Target, ribosomal silencing factor RsfS: MQNEELVQLAVAALEDMKAKDITVIDVRGKTSVTDFMVIASGTSSRHVKSLADNVLEKVKEQGVRPIGSEGLDSGEWALLDLGDVVVHAMQVATRQFYDLERLWQGAEQSRAQHGGTQGYEPPDFDKE

Starting minibinder: MSRRQRRELRRLSREYRRAMKAAMEAAEALRRAGYSEEETREIVFDMLQEVVAEYDRKFRAVLQ

Backbone model:
Amino acid sequence: MQNEELVQLAVAALEDMKAKDITVIDVRGKTSVTDFMVIASGTSSRHVKSLADNVLEKVKEQGVRPIGSEGLDSGEWALLDLGDVVVHAMQVATRQFYDLERLWQGAEQSRAQHGGTQGYEPPDFDKE
Amino acid sequence: MSRRQRRELRRLSREYRRAMKAAMEAAEALRRAGYSEEETREIVFDMLQEVVAEYDRKFRAVLQ
């Protein structure tokens, strides 16, 4: 599966479970760990777990084998490594506290970071 | 990419995930030890930056 398709699949799975503030960060050229990071917020530990579980389920249904995950038990901050995409599902306060997006300053981001509720628009991956 | 490179990248991915989780878990220990929220945030952010930089180098080395 192409990494852009994998991003869209992860985002759709997060939207399906009503994730808040989904942000996609293109980290190609900024780090070699992955190509894209997807960061999303949940309103409780149970919500974060549901977000993470649905991402894992949907990617497996499409034949993607996740490399691994961390943090599913606590539900404060779940990290899912899908290979070309890493997903961070976090409670709102946890996301605000750590401000992970700062690690990637200068990277392309495709969504509003805050309570802007205009809806999600996926990144345009066709511009090359 | 060779089969050996794939195995090494999977190992590095696991180490990276564990290092990121350890930085997050340090936050709880720091709060319990009486560090302020601002101090905890700064220390954890520095740890995360170090993890990111370390694993960026290790991944690049395998991909070379």

All structures and binding effects described here are computed predictions, not measurements.

## Step 1: K21M

Benchmarked against the starting sequence, the binder's K21M variant ranks far higher for predicted binding. On helix 1, K21 touches only target E70, whereas methionine also reaches W77 and L79. An uncharged, flexible side chain plausibly suits this hydrophobic patch better than lysine. Binder M20 and M24 gain contacts with target W77 and E76, respectively, while binder R41 loses a hydrogen bond to the target's F97 backbone but escapes the like charge of R102. K21M enters the parent sequence, the best design so far.

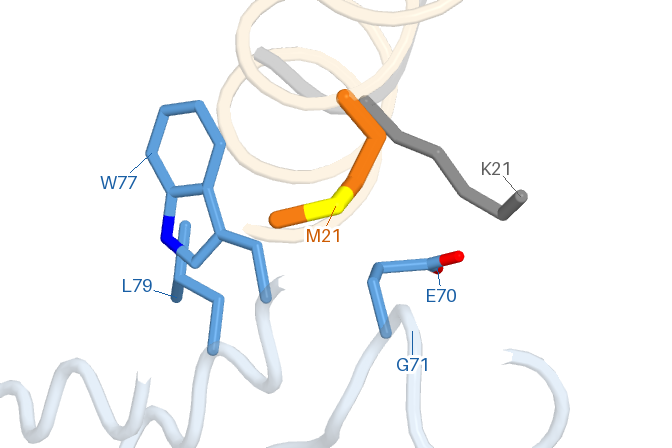
K21M beside target E70, G71, W77 and L79, with the old side chain gray, the new one orange and target residues blue. The close-ups each come from a single predicted structure, whose polar contacts are dashed; the discussion ignores those that don't recur across predictions.

## Step 2: R18K

Relative to the parent sequence, R18K is predicted to disfavor complex formation. Both residues form a salt bridge from helix 1 to target E70, so the contacts do not explain the decline. Arginine's broader guanidinium group may engage the carboxylate better. R18 is retained.

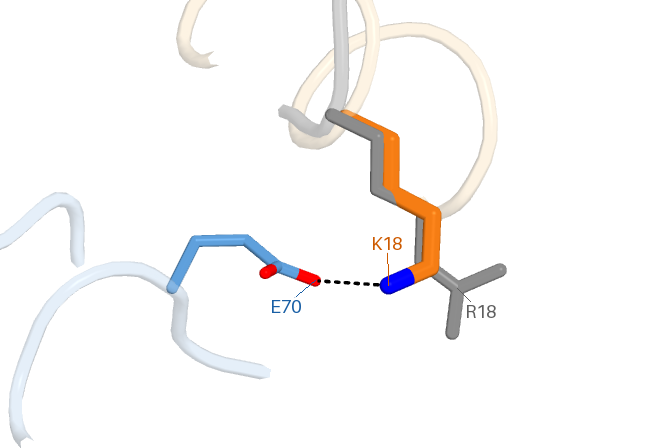
R18K beside target E70.

## Step 3: M24E

Predicted binding, given M24E, rises sharply. On helix 1, M24 lies against target E76, W77 and Y98 and makes a backbone hydrogen bond with Y98. Glutamate keeps only the contacts with the two aromatic residues. Binder A23 now meets target Y98 and binder E37 meets F97, while binder M20 loses W77 and M21 loses L79. A shift toward the target's F97 and Y98 may help, but the contacts do not clearly account for so large a gain. M24E is carried forward.

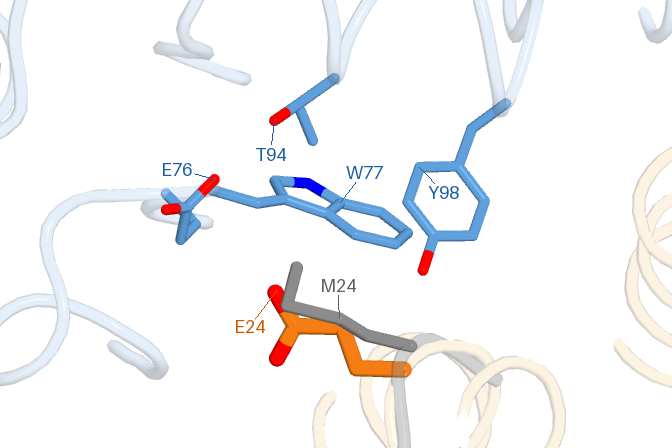
M24E beside target E76, W77, T94 and Y98.

## Step 4: A27V

Compared with the parent sequence, A27V ranks about equally for predicted binding. Alanine on helix 1 touches target F97, and valine extends to Y98 as well. Binder E37 loses its contact with F97, however, which may offset the added hydrophobic surface. The mutation is not kept.

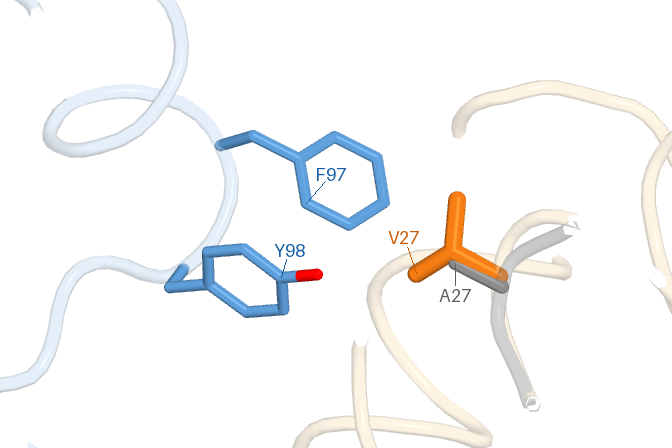
A27V beside target F97 and Y98.

## Step 5: E37R

In the prediction, E37R seems to leave complex formation essentially unaffected. Either side chain rests against target F97 from helix 2. Tolerance of a charge reversal suggests that this contact depends little on the sign of the charge. E37 stays.

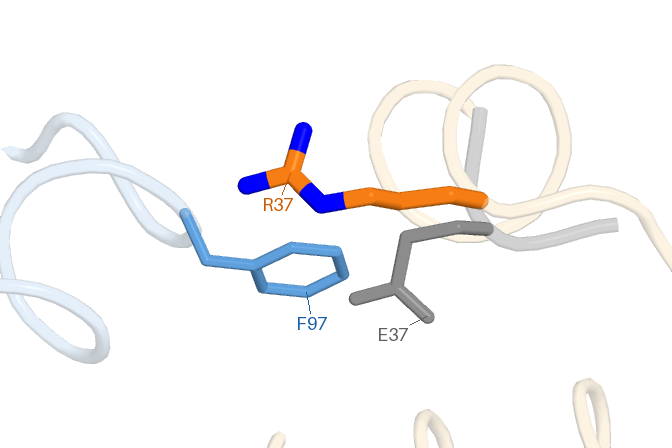
E37R beside target F97.

## Step 6: R60T

With R60T, computed binding stays about level. R60, near the end of helix 2, only grazes target S32. Threonine forms a hydrogen bond to that serine, but binder D56 loses its own bond to the S32 side chain. One polar interaction apparently substitutes for another, and the parent sequence is unchanged.

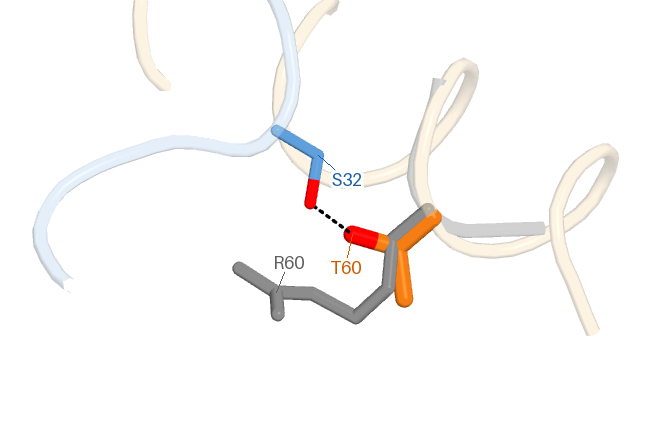
R60T beside target S32.

## Step 7: M21F+Q49K

Benchmarked against the parent sequence, M21F+Q49K ranks lower for predicted binding. Phenylalanine keeps methionine's contacts with target E70 and W77 and adds G71 and L79, while lysine on helix 2 touches L103 as glutamine does. Binder R17 and R18 lose their salt bridges to target E70, and binder M20 trades L79 for W77. The rigid ring may disturb the charge pairing, although neither mutation is tested alone. Both are discarded.

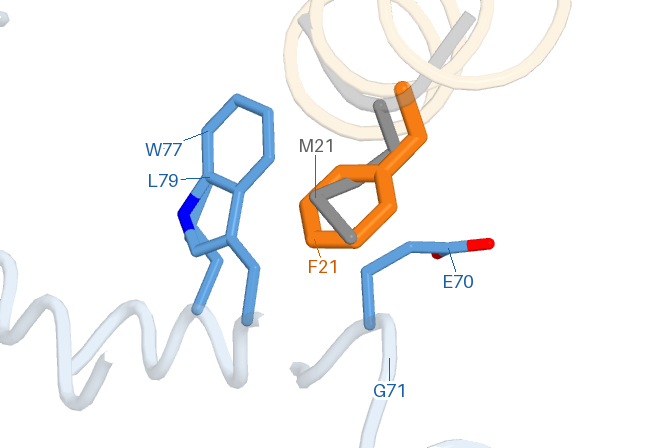
M21F beside target E70, G71, W77 and L79.

## Step 8: A27R+V52A

Relative to the parent sequence, A27R+V52A is expected to favor complex formation. Each position keeps its partner, target F97 for binder residue 27 and target W104 for residue 52 on helix 2, and binder V44 gains a contact with F97. Arginine could cover an aromatic ring more fully, and alanine could let helix 2 settle closer, but the gain cannot be assigned to either. Both join the parent sequence.

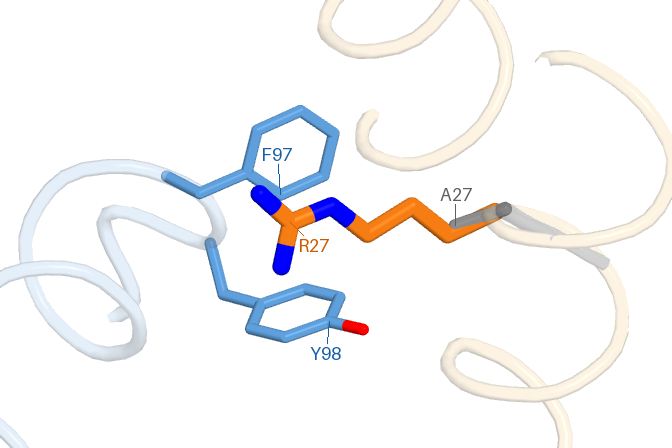
A27R beside target F97 and Y98.

## Step 9: S13R

Modelled binding, given S13R, holds roughly steady. Serine on helix 1 hydrogen-bonds to target D81. Arginine forms a salt bridge there instead, touches I67 and G83, and hydrogen-bonds to the backbones of V33 and G83. Meanwhile, binder R17 switches its salt bridge from target E70 to D81 and leaves S69. That rearrangement may cancel the benefit of the new contacts. S13 is retained.

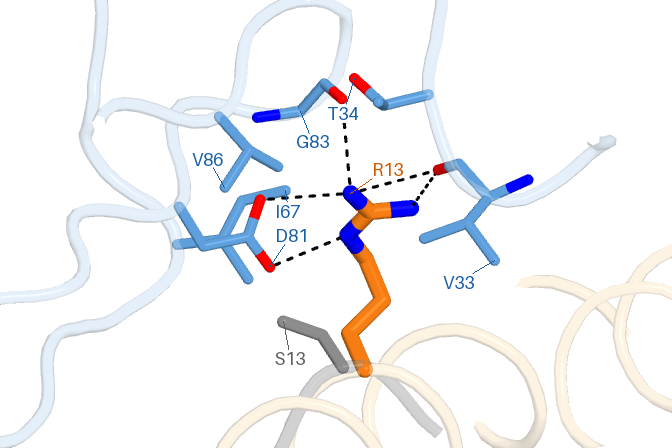
S13R beside target V33, T34, I67, D81, G83 and V86.

## Step 10: D56L

The D56L variant ranks far below the parent sequence for predicted binding. Aspartate on helix 2 sits against target T31 and hydrogen-bonds to both the backbone and side chain of S32. Leucine is similar in size but cannot make these bonds, which probably explains why the variant has no reliably modelled position on the target. D56 stays.

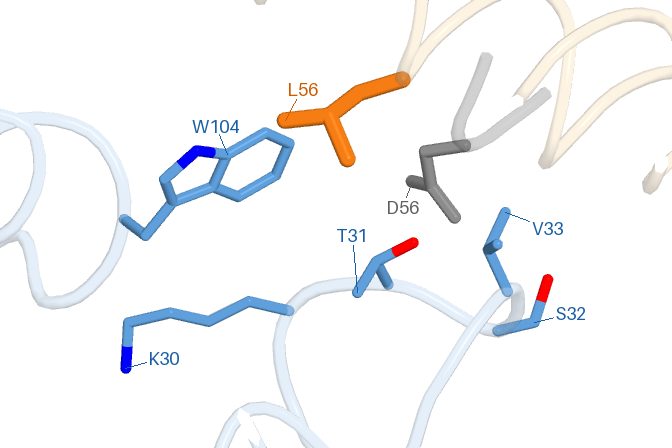
D56L with target K30, T31, S32, V33 and W104.

## Step 11: S13F+R17L

Relative to the parent sequence, S13F+R17L is predicted to strongly disfavor complex formation. No dependable binding arrangement emerges, so new contacts cannot be described. In the parent, S13 bonds to target D81, while R17 lies along G68, S69, E70 and L79 and forms a salt bridge with E70. Hydrophobic replacements would remove polar partners for these acidic residues, though their separate effects are unknown. Neither is kept.

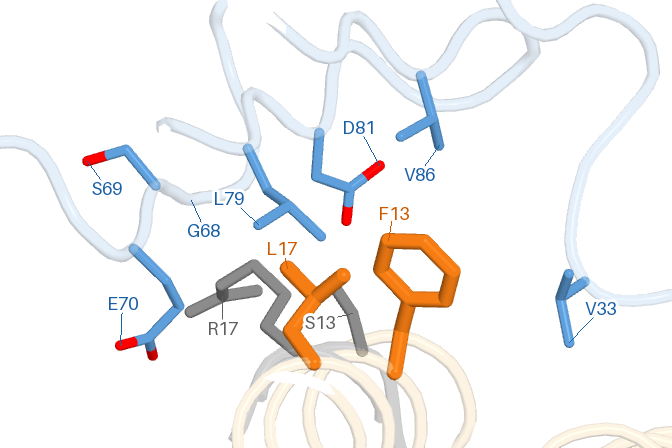
S13F+R17L with target V33, G68, S69, E70, L79, D81 and V86.

## Step 12: D56I

Given D56I, predicted binding drops steeply. As with leucine, the binder cannot be placed with confidence. Isoleucine branches differently but likewise cannot replace aspartate's hydrogen bonds to target S32, supporting the inference that this loop needs a polar partner. The mutation is set aside.

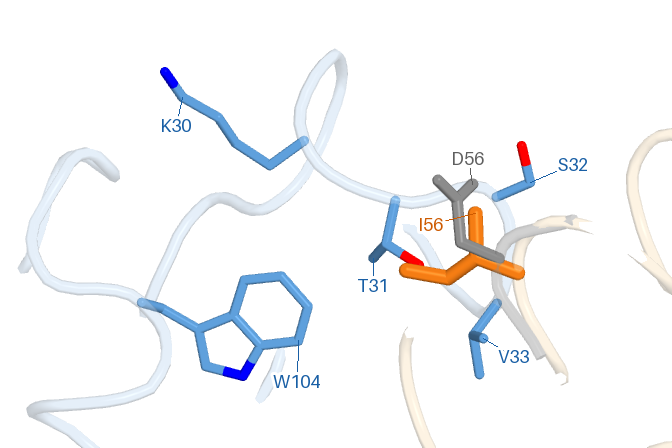
D56I laid onto the parent's pose, with target K30, T31, S32, V33 and W104.

## Step 13: R41Y+F45L

Against the parent sequence, R41Y+F45L ranks far lower for computed binding. On helix 2, tyrosine keeps R41's contact with target F97 but exchanges hydrogen bonds to the Q96 and F97 backbones for bonding to R102. Leucine only skims R102 and L103, where F45 fits closely. On helix 1, R18 loses target E70 and E24 loses W77, while M20 gains W77 and E24 gains a backbone hydrogen bond with Y98. Lost backbone anchoring and looser packing may both contribute. Both mutations are discarded.

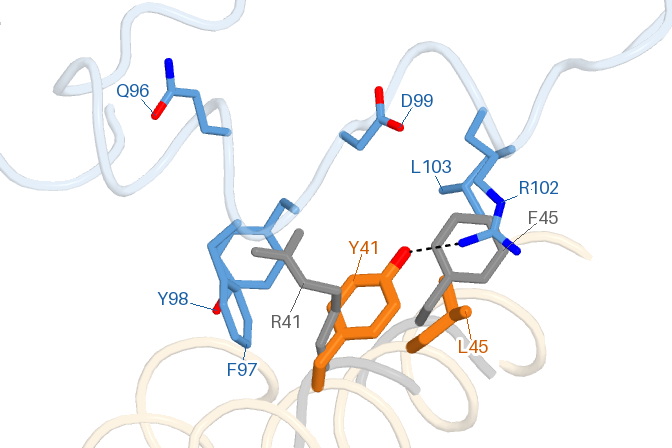
R41Y+F45L beside target Q96, F97, Y98, D99, R102 and L103.

## Step 14: S13Y

S13Y is expected to disfavor complex formation markedly relative to the parent sequence. Tyrosine touches target I67 and D81 but loses serine's hydrogen bond to D81. Binder R17 again switches from target E70 to D81, and binder M20 loses L79. Since arginine is tolerated at position 13, size alone is an unlikely cause; a rigid ring that leaves D81 without a bond from this position fits better. S13 remains.

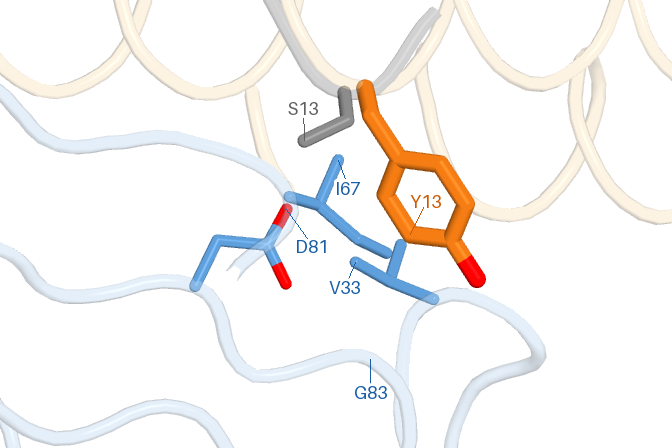
S13Y beside target V33, I67, D81 and G83.

## Step 15: E37Q+D56Q

Predicted binding falls sharply with E37Q+D56Q. Q37 keeps only a marginal version of glutamate's contact with target F97. Q56 still touches target T31, but bonds to the K30 backbone instead of S32. The other substitutions at position 56 make the lost S32 bonds a plausible cause, suggesting that polarity alone is insufficient, although E37Q may contribute. Neither is carried forward.

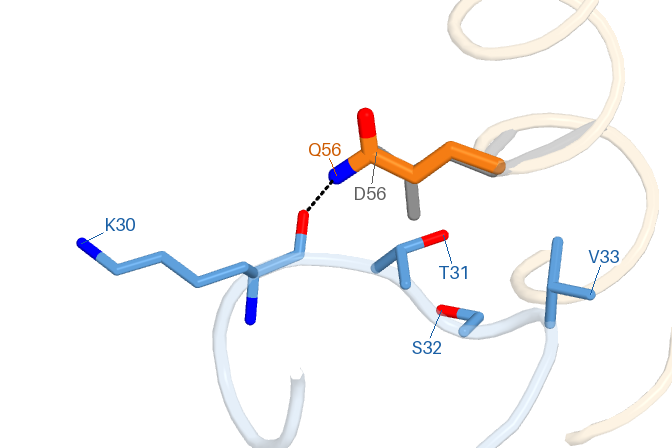
D56Q beside target K30, T31, S32 and V33.

## Step 16: F59V

Benchmarked against the parent sequence, F59V ranks far lower for predicted binding. Both residues contact target S32 and V33 from helix 2, but valine presumably covers less of this loop. Binder A52 also loses target W104. New contacts of binder M20 with target W77 and binder D56 with T31, the latter a hydrogen bond, evidently do not compensate. F59 is retained.

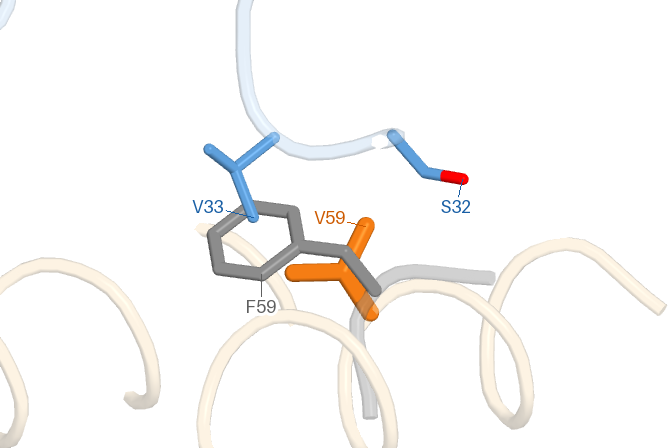
F59V beside target S32 and V33.

## Final design and target preferences

The best design, K21M+M24E+A27R+V52A, ranks far above the start for predicted binding and has a confidently modelled interface.

Final sequence: MSRRQRRELRRLSREYRRAMMAAEEAREALRRAGYSEEETREIVFDMLQEVAAEYDRKFRAVLQ

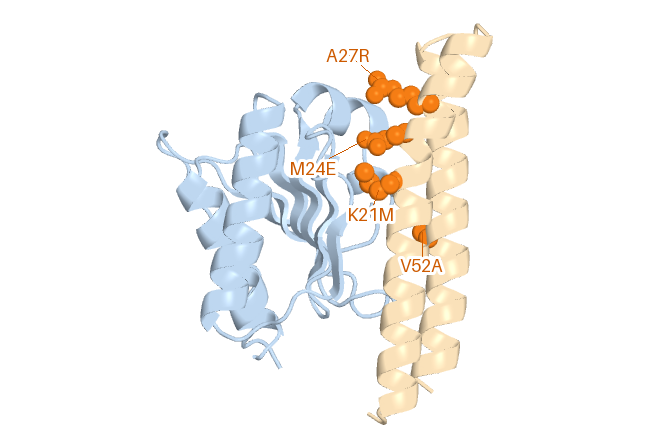
The final complex, with the target pale blue, the binder pale orange and side chains that differ from the start as orange spheres.

On binder helix 1, the predictions favor methionine at position 21 against target W77 and L79, flanked by R17 and R18 paired with target E70. Position 13 suits serine or arginine, which both bond to target D81. Glutamate is preferred to methionine at position 24, beside target W77, despite the nearby like charge of E76.

Around target F97 and Y98, binder positions 27 and 37 tolerate varied side chains, with R27 favored in combination with A52 against target W104. On helix 2, the predictions support keeping R41 for backbone hydrogen bonds and F45 for target R102 and L103, although these are tested only together. Binder V44, L48 and Q49 complete the surface over target F97, Y98 and L103. The clearest preferences lie at the target's T31–V33 loop, which favors a short hydrogen-bonding aspartate at binder position 56 and a large aromatic residue at 59.

The predictions argue against aromatic residues at binder position 13, lysine at 18, hydrophobic residues at 56 and valine at 59. They also show no advantage for added contacts that displace existing salt bridges or hydrogen bonds.